Side-chain changes in a minibinder against bacterial glutaminase

Our target is a bacterial glutaminase, with this sequence, which may be one domain of the enzyme: MKIGVLALQGAIKLHQAHLEALGAKYIEVTGEKHLKEIDGLILPGGESSVMLKLVDIVGLGTELKAFAKSKPVWGICAGAILMARSVSCPIQPSYNVIDISIQRNAYGRQLESTEQIIDGYYVSFIRAPRILMVGKNVSVMKNLNNDPIWVESGNLMVTTFHPEINNATPSPWHIHFAKKCKGGS

We start from a minibinder of 67 residues: QHDPNITYYLVVLLIKDAQGRDIYKVVELEYHKITKDMRTRSERILISELDAAIKEYRPDKIVWVEN

The two are predicted to dock like this:
Amino acid sequence: MKIGVLALQGAIKLHQAHLEALGAKYIEVTGEKHLKEIDGLILPGGESSVMLKLVDIVGLGTELKAFAKSKPVWGICAGAILMARSVSCPIQPSYNVIDISIQRNAYGRQLESTEQIIDGYYVSFIRAPRILMVGKNVSVMKNLNNDPIWVESGNLMVTTFHPEINNATPSPWHIHFAKKCKGGS
Amino acid sequence: QHDPNITYYLVVLLIKDAQGRDIYKVVELEYHKITKDMRTRSERILISELDAAIKEYRPDKIVWVEN
């Protein structure tokens, strides 16, 4: 099983140990040819505005949207922003592959991070976006303080937090995503 | 010396600190025109050194990103 991580900007390499602990092959996705090799894609944390520009420069946007229609995709933090139907604070383009509304920079806390224990596992919130609304076909898997922090729609998965920073590999979310990539949950 | 098959990008994200001062998050990138792959060379945070970073990297293109 081959799982790709969009490797244009952001926190990419921490996924490798989690994926390899599951017996998955870690693929860094920097172009269209890599998308054809993989069974599922992780959109990592980083700067969503920069990732959008880089995807545009390499000409990958159409192929990412097409991939998300039929294959598992997991957006983490900035990756969740890329997947959303609408993005605010400020308004930003997105791929509109999952029916959520997401707020980018709601708190103005550019460098702040916190750790939380979710389902017995330490995860990190690093300038995390806020999911404001979810559509009818989006399942909320977890809330924190009445804000959705983990949502799913079919093969699509979004977390506003980072399980990959915890070095106790594999994370429950990497395990869960790998099951989606196998098509057997 | 630039490789003619590579476009050298400098991507600059402007952020304001709590005092309203400019902070630049700078990403040095190489885009290979033939393989259509991108390679990130570095990511740095600069306070006042942007002009020097531009002169050192000698990008073909500077891309400004608003946050």

The site has a greasy patch, formed by the target's helical residues V50, L54, I57 and V58, along with polar and charged residues such as Q9, T30, K33, E47 and K53. The binder meets it mainly with side chains from four strands. Every structure and every effect on binding we discuss comes from computation, not from measurement.

We begin in the binder's helix with A53V, which appears beneficial to predicted binding. Neither alanine nor valine keeps up a contact with the target, so the interface does not explain the gain. Perhaps the larger side chain fills space within the binder itself. We carry A53V forward.

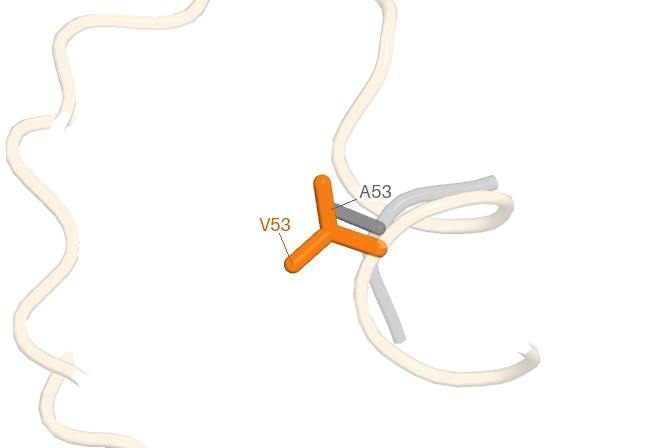
Binder change A53V, with the old side chain gray and the new one orange; target residues, blue in these close-ups, are here too distant to draw. Only one of the repeated predictions is pictured each time, with dashes for its possible hydrogen bonds; some don't hold up in repeat predictions, and the text doesn't count them.

Next comes M38V, on the third strand. Due to this change, the modelled interaction is greatly reinforced. Methionine reaches the target's L8, L54, I57 and V58, while valine rests against T30 and V58, so touching more residues is not necessarily better. Valine is short, branched and well suited to a strand, and it may fit here without the cost of ordering a long, flexible side chain. We keep M38V too.

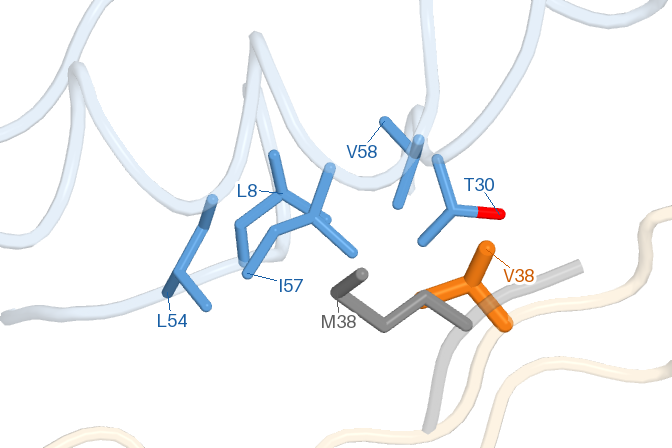
Binder change M38V with the target's L8, T30, L54, I57 and V58.

The binder bearing T35E, a loop change, is predicted to stick to the target worse than the best design so far. Both threonine and glutamate only graze the target's K33, so the added charge finds no salt bridge. Nearby, the binder's V38 trades its packing on target T30 for a backbone hydrogen bond and leans on target L8, while binder V11 leaves target L54. That rearrangement may cost more than it returns, and T35 stays.

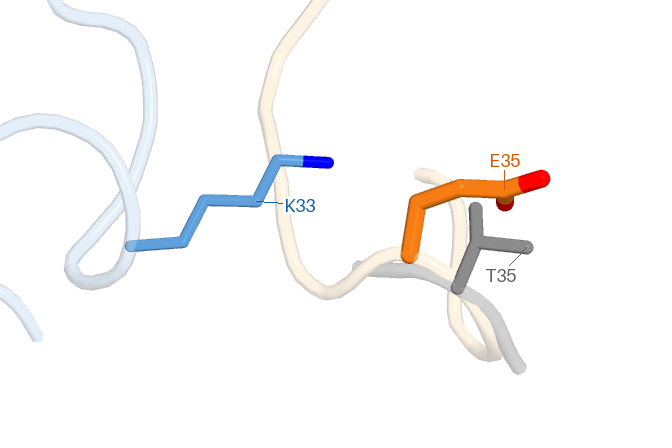
Binder change T35E beside the target's K33.

Now we pair V11I on the first strand with L29V on the second. By the calculation, they appear to compromise binding. Both positions still touch the target's L54, and isoleucine also reaches its V50 and K53. But the binder shifts, making some new contacts while its L13 loses target V50 and its E43 loses target Q9. Redistributing bulk over the patch may unsettle the fit, though we cannot blame either change separately. Neither is kept.

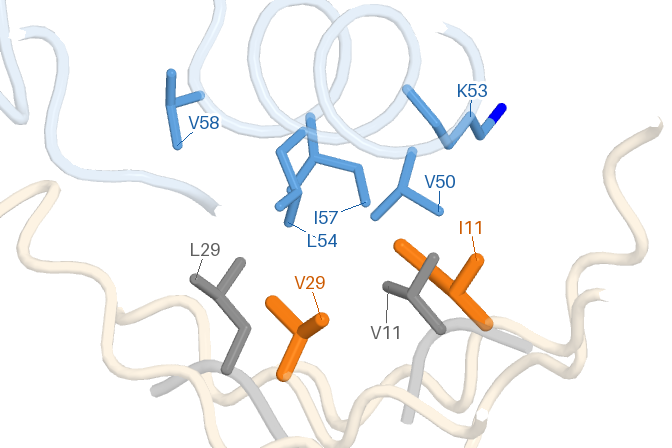
Binder changes V11I and L29V with the target's V50, K53, L54, I57 and V58.

On the fourth strand we try V65F, and the variant's predicted grip on the target loosens sharply. Valine sits against the target's S49 and K53. Phenylalanine ends up on the target's L8, T30 and V58, with the whole binder placed differently. A likely reading is that the original arrangement has no room for the ring. We stay with valine.

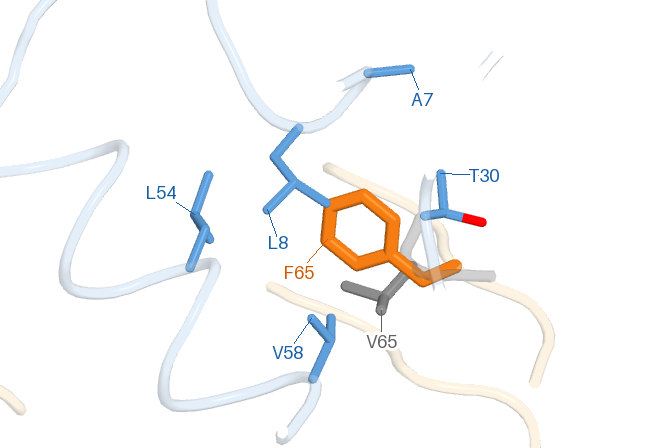
Binder change V65F, with the old binder laid onto the new pose, near the target's A7, L8, T30, L54 and V58.

E43R, a charge reversal on the third strand, appears favorable for computed binding. Glutamate lies against the target's Q9 and hydrogen bonds to it and to the backbone of target G10. Arginine has no lasting partner on the target, although elsewhere the binder's L29 gains contact with target V58. The contacts alone hardly explain the result. Possibly those hydrogen bonds do not repay the cost of taking water away from a carboxylate. E43R goes forward.

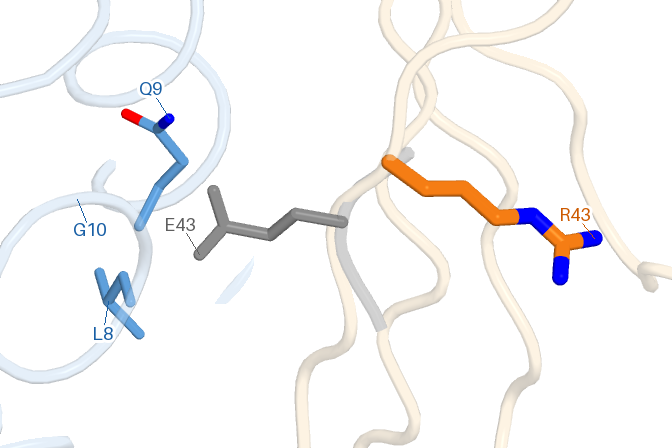
Binder change E43R with the target's L8, Q9 and G10.

The next design combines K25L on the second strand with E56R in the helix. Owing to the pair, the predicted interaction is strengthened. Lysine forms a salt bridge with the target's E47 but also sits near the like charge of its R127. Leucine rests against the target's Q9 and E47, which may preserve the packing while removing the repulsion. Binder position 56 holds no steady contact before or after, yet we cannot divide the credit. Both changes are kept.

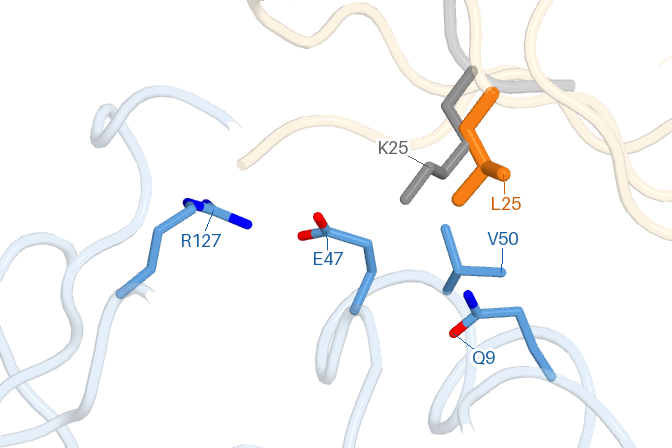
Binder change K25L with the target's Q9, E47, V50 and R127.

The binder carrying E66K is expected to hold the target about as well as the best design so far. With either charge, this loop residue only brushes the target's S49, which suggests that charge matters little here. The binder's N67 stops packing against target A106 at no evident cost. We retain E66.

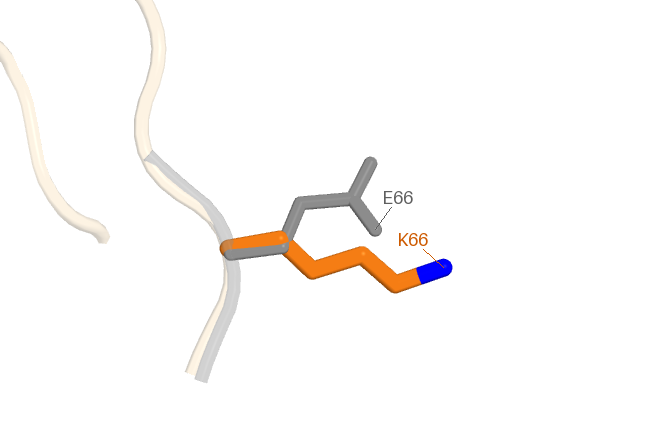
Binder change E66K, with no target residue near enough to draw.

Now consider D17A, on the first strand. According to the prediction, it appears to compromise binding severely. Aspartate makes only glancing contact with the target's R109 and Q110, and the alanine variant cannot be placed on the target with confidence, so we have no new contacts to read. The aspartate might offer a longer-range attraction to that arginine, or help shape the binder's adjoining loop, but these are guesses. D17 stays.

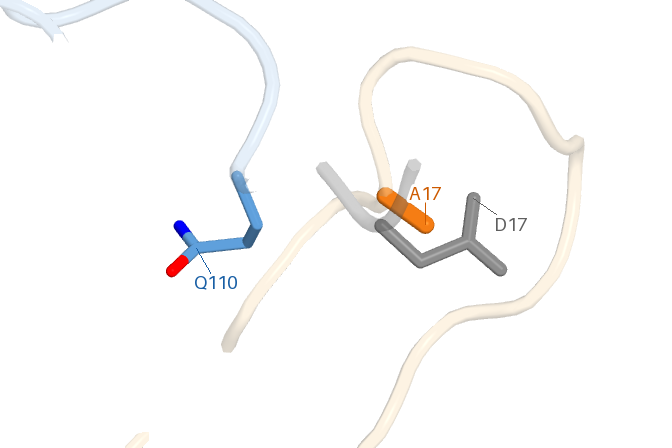
Binder change D17A, with the variant laid onto the earlier design's pose, beside the target's Q110.

With Y31V on the second strand and E66R in the terminal loop, the modelled grip neither tightens nor loosens appreciably. Tyrosine lies against the target's V58, which valine scarcely reaches. Arginine, like the glutamate it replaces, just skims the target's S49. Unless the two effects cancel, the ring's contact seems to be worth little. Neither change is carried forward.

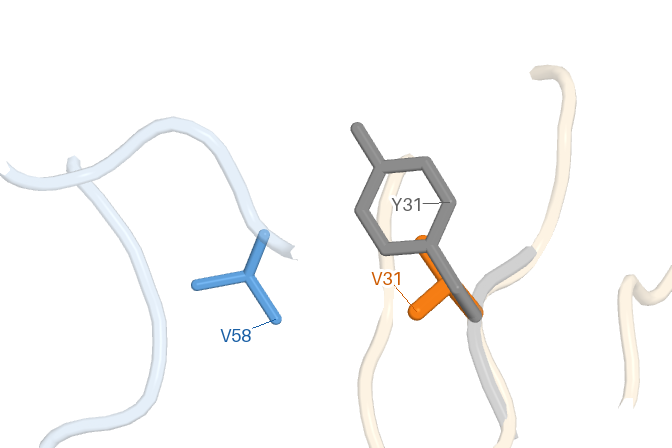
Binder change Y31V beside the target's V58.

Y31L, on its own, appears inconsequential for predicted binding. Leucine gives up the tyrosine's packing on target V58 for a light touch on target I57 and V58. With no second change involved, we have better grounds to infer that this position does not need an aromatic ring. The best design so far still has Y31.

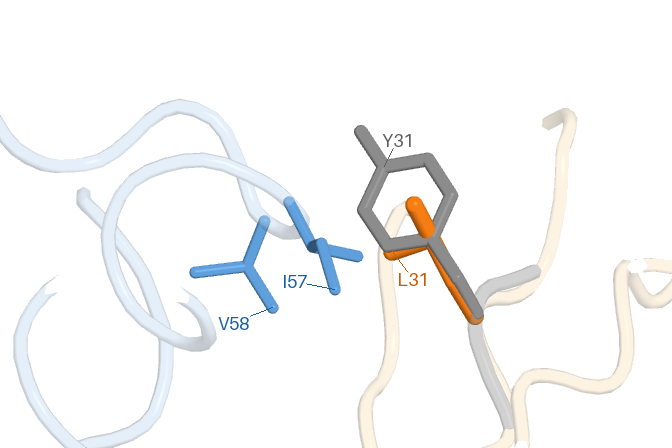
Binder change Y31L with the target's I57 and V58.

Back on the first strand we have K16W, and with it the computed interaction is essentially undisturbed. Lysine is at the fringe of the target's R109 and Q110, whereas tryptophan settles against its Y107. Two aromatic side chains can pack well together, but this new contact brings no clear return, perhaps because it lies at the rim of the site. We keep lysine.

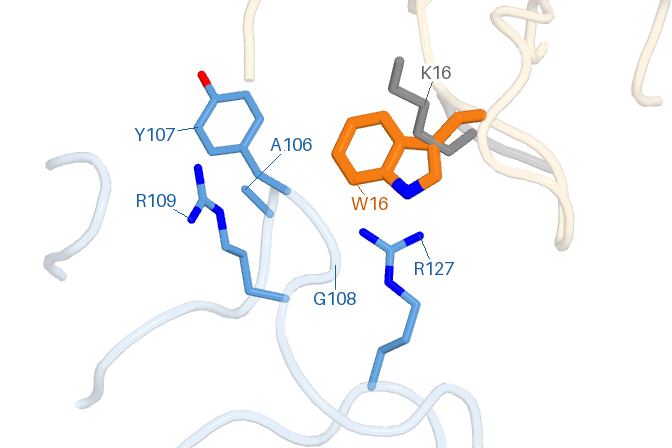
Binder change K16W with the target's A106, Y107, G108, R109 and R127.

The binder bearing both L13F and Y31F is predicted to stick far worse than the best design so far. On the first strand, leucine fits against the target's E47 and V50, while phenylalanine lies on its V50 and K53. Other contacts reshuffle: binder R44 gains a salt bridge with target E47, but binder L25, V63 and V65 lose target Q9, K53 and S49, respectively. The binder's F31 hardly meets target V58. Since position 31 tolerates other substitutions, crowding at position 13 is the likelier cause, although it is not tested alone. We drop both changes.

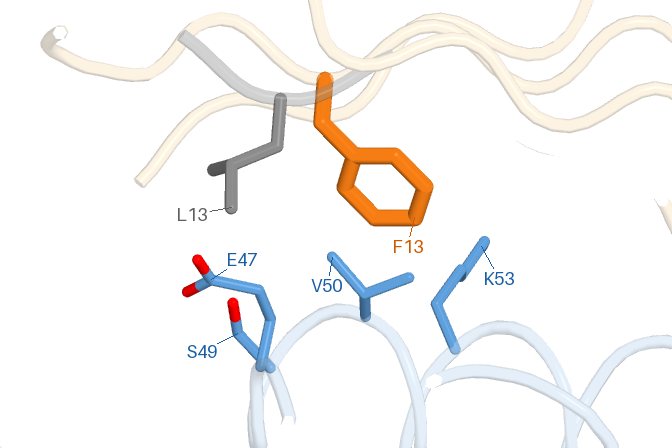
Binder change L13F with the target's E47, S49, V50 and K53.

In the calculation, R41K on the third strand appears to be neutral. Neither side chain engages the target consistently, and the positive charge is conserved, so the interface probably sees little difference. R41 stays in place.

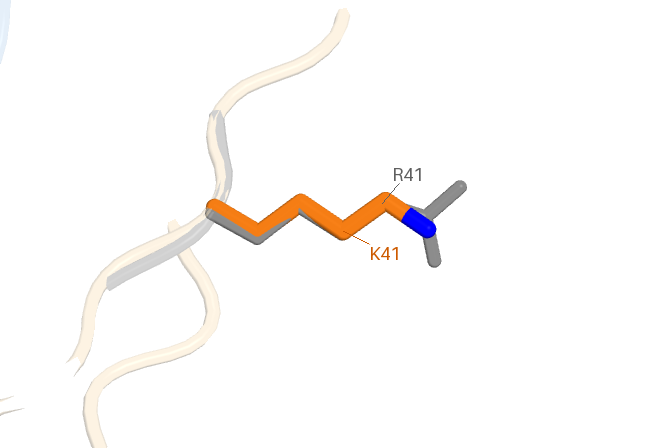
Binder change R41K, with no target residue close enough to show.

On the second strand we try V27Y, and the expected grip on the target loosens. Valine sits on the target's L54, while tyrosine reaches to its Q9 and V50 instead. Meanwhile, binder L25 loses target Q9, binder L29 loses target V58, and binder T40 no longer packs against target L8. The large ring seems to make its contacts at the expense of its neighbors. We keep valine.

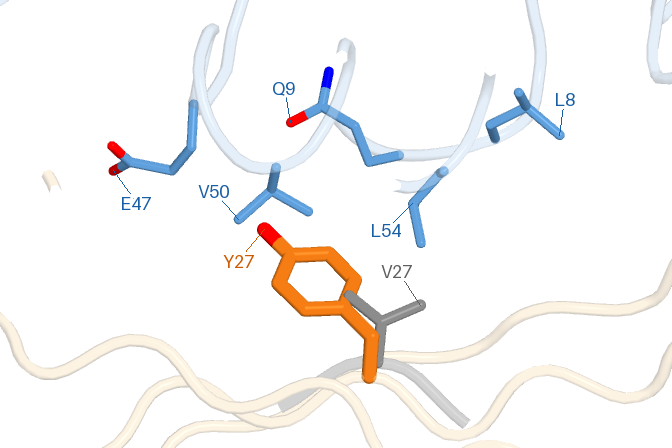
Binder change V27Y with the target's L8, Q9, E47, V50 and L54.

I47P, in the binder's helix, appears to make little difference to modelled binding. Neither residue has a stable contact with the target, and binder L25 slips off target Q9 without an evident penalty. Proline often disrupts a helix, but it is usually tolerated near the beginning of one, which may be the case here. The change is not kept.

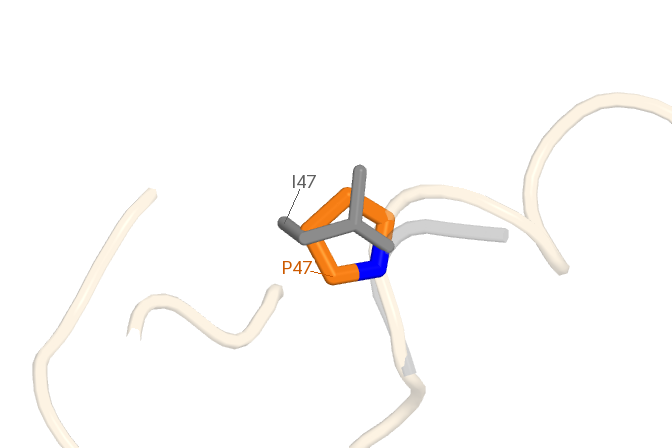
Binder change I47P, with no target residue within drawing range.

The best design overall carries K25L, M38V, E43R, A53V and E56R. It is predicted to bind far better than the starting design, and its interface is modelled with confidence.

Here is its sequence: QHDPNITYYLVVLLIKDAQGRDIYLVVELEYHKITKDVRTRSRRILISELDAVIKRYRPDKIVWVEN

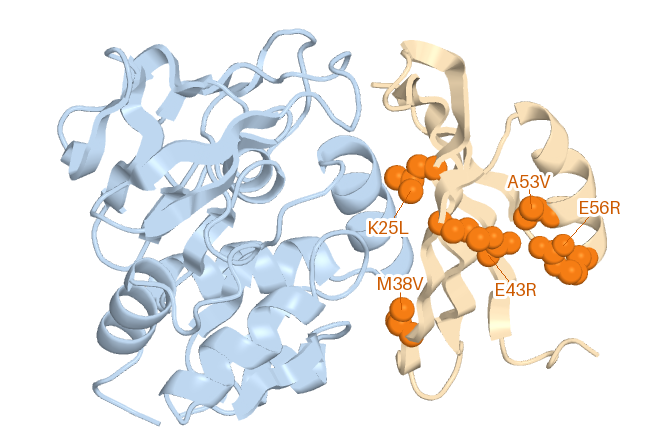
The whole final complex, with the target pale blue, the binder pale orange, and the side chains that differ from the start as orange spheres.

So what does this target want from a binder? The predictions favor a sheet of mostly modest hydrophobic side chains over its helical patch. Binder V11, V27 and L29 meet target L54, binder L13 covers target V50 and E47, and binder Y9 rests on target I57. The binder's V63 and V65 lie along target K53. At binder position 38, against target T30 and V58, compact valine is strongly preferred to methionine.

Around that core, the model keeps a salt bridge from binder D37 to target K33, a hydrogen bond from binder T40 to the backbone of target L8, and hydrogen bonds from binder N67 to target S49, R104 and A106, although none of these positions is varied. Near target Q9 and E47, the predictions favor arginine over glutamate at binder position 43, and leucine at 25 when accompanied by E56R. They also favor valine at binder position 53 and, strongly, aspartate over alanine at 17, despite little or no direct contact. Binder positions 16, 31, 41, 47 and 66 show room for substitution.

What the predictions advise against is aromatic bulk at binder positions 27 and 65, and probably 13, along with glutamate at 35 and the pairing of V11I with L29V. They favor side chains sized to fit the patch while leaving their neighbors in contact with it.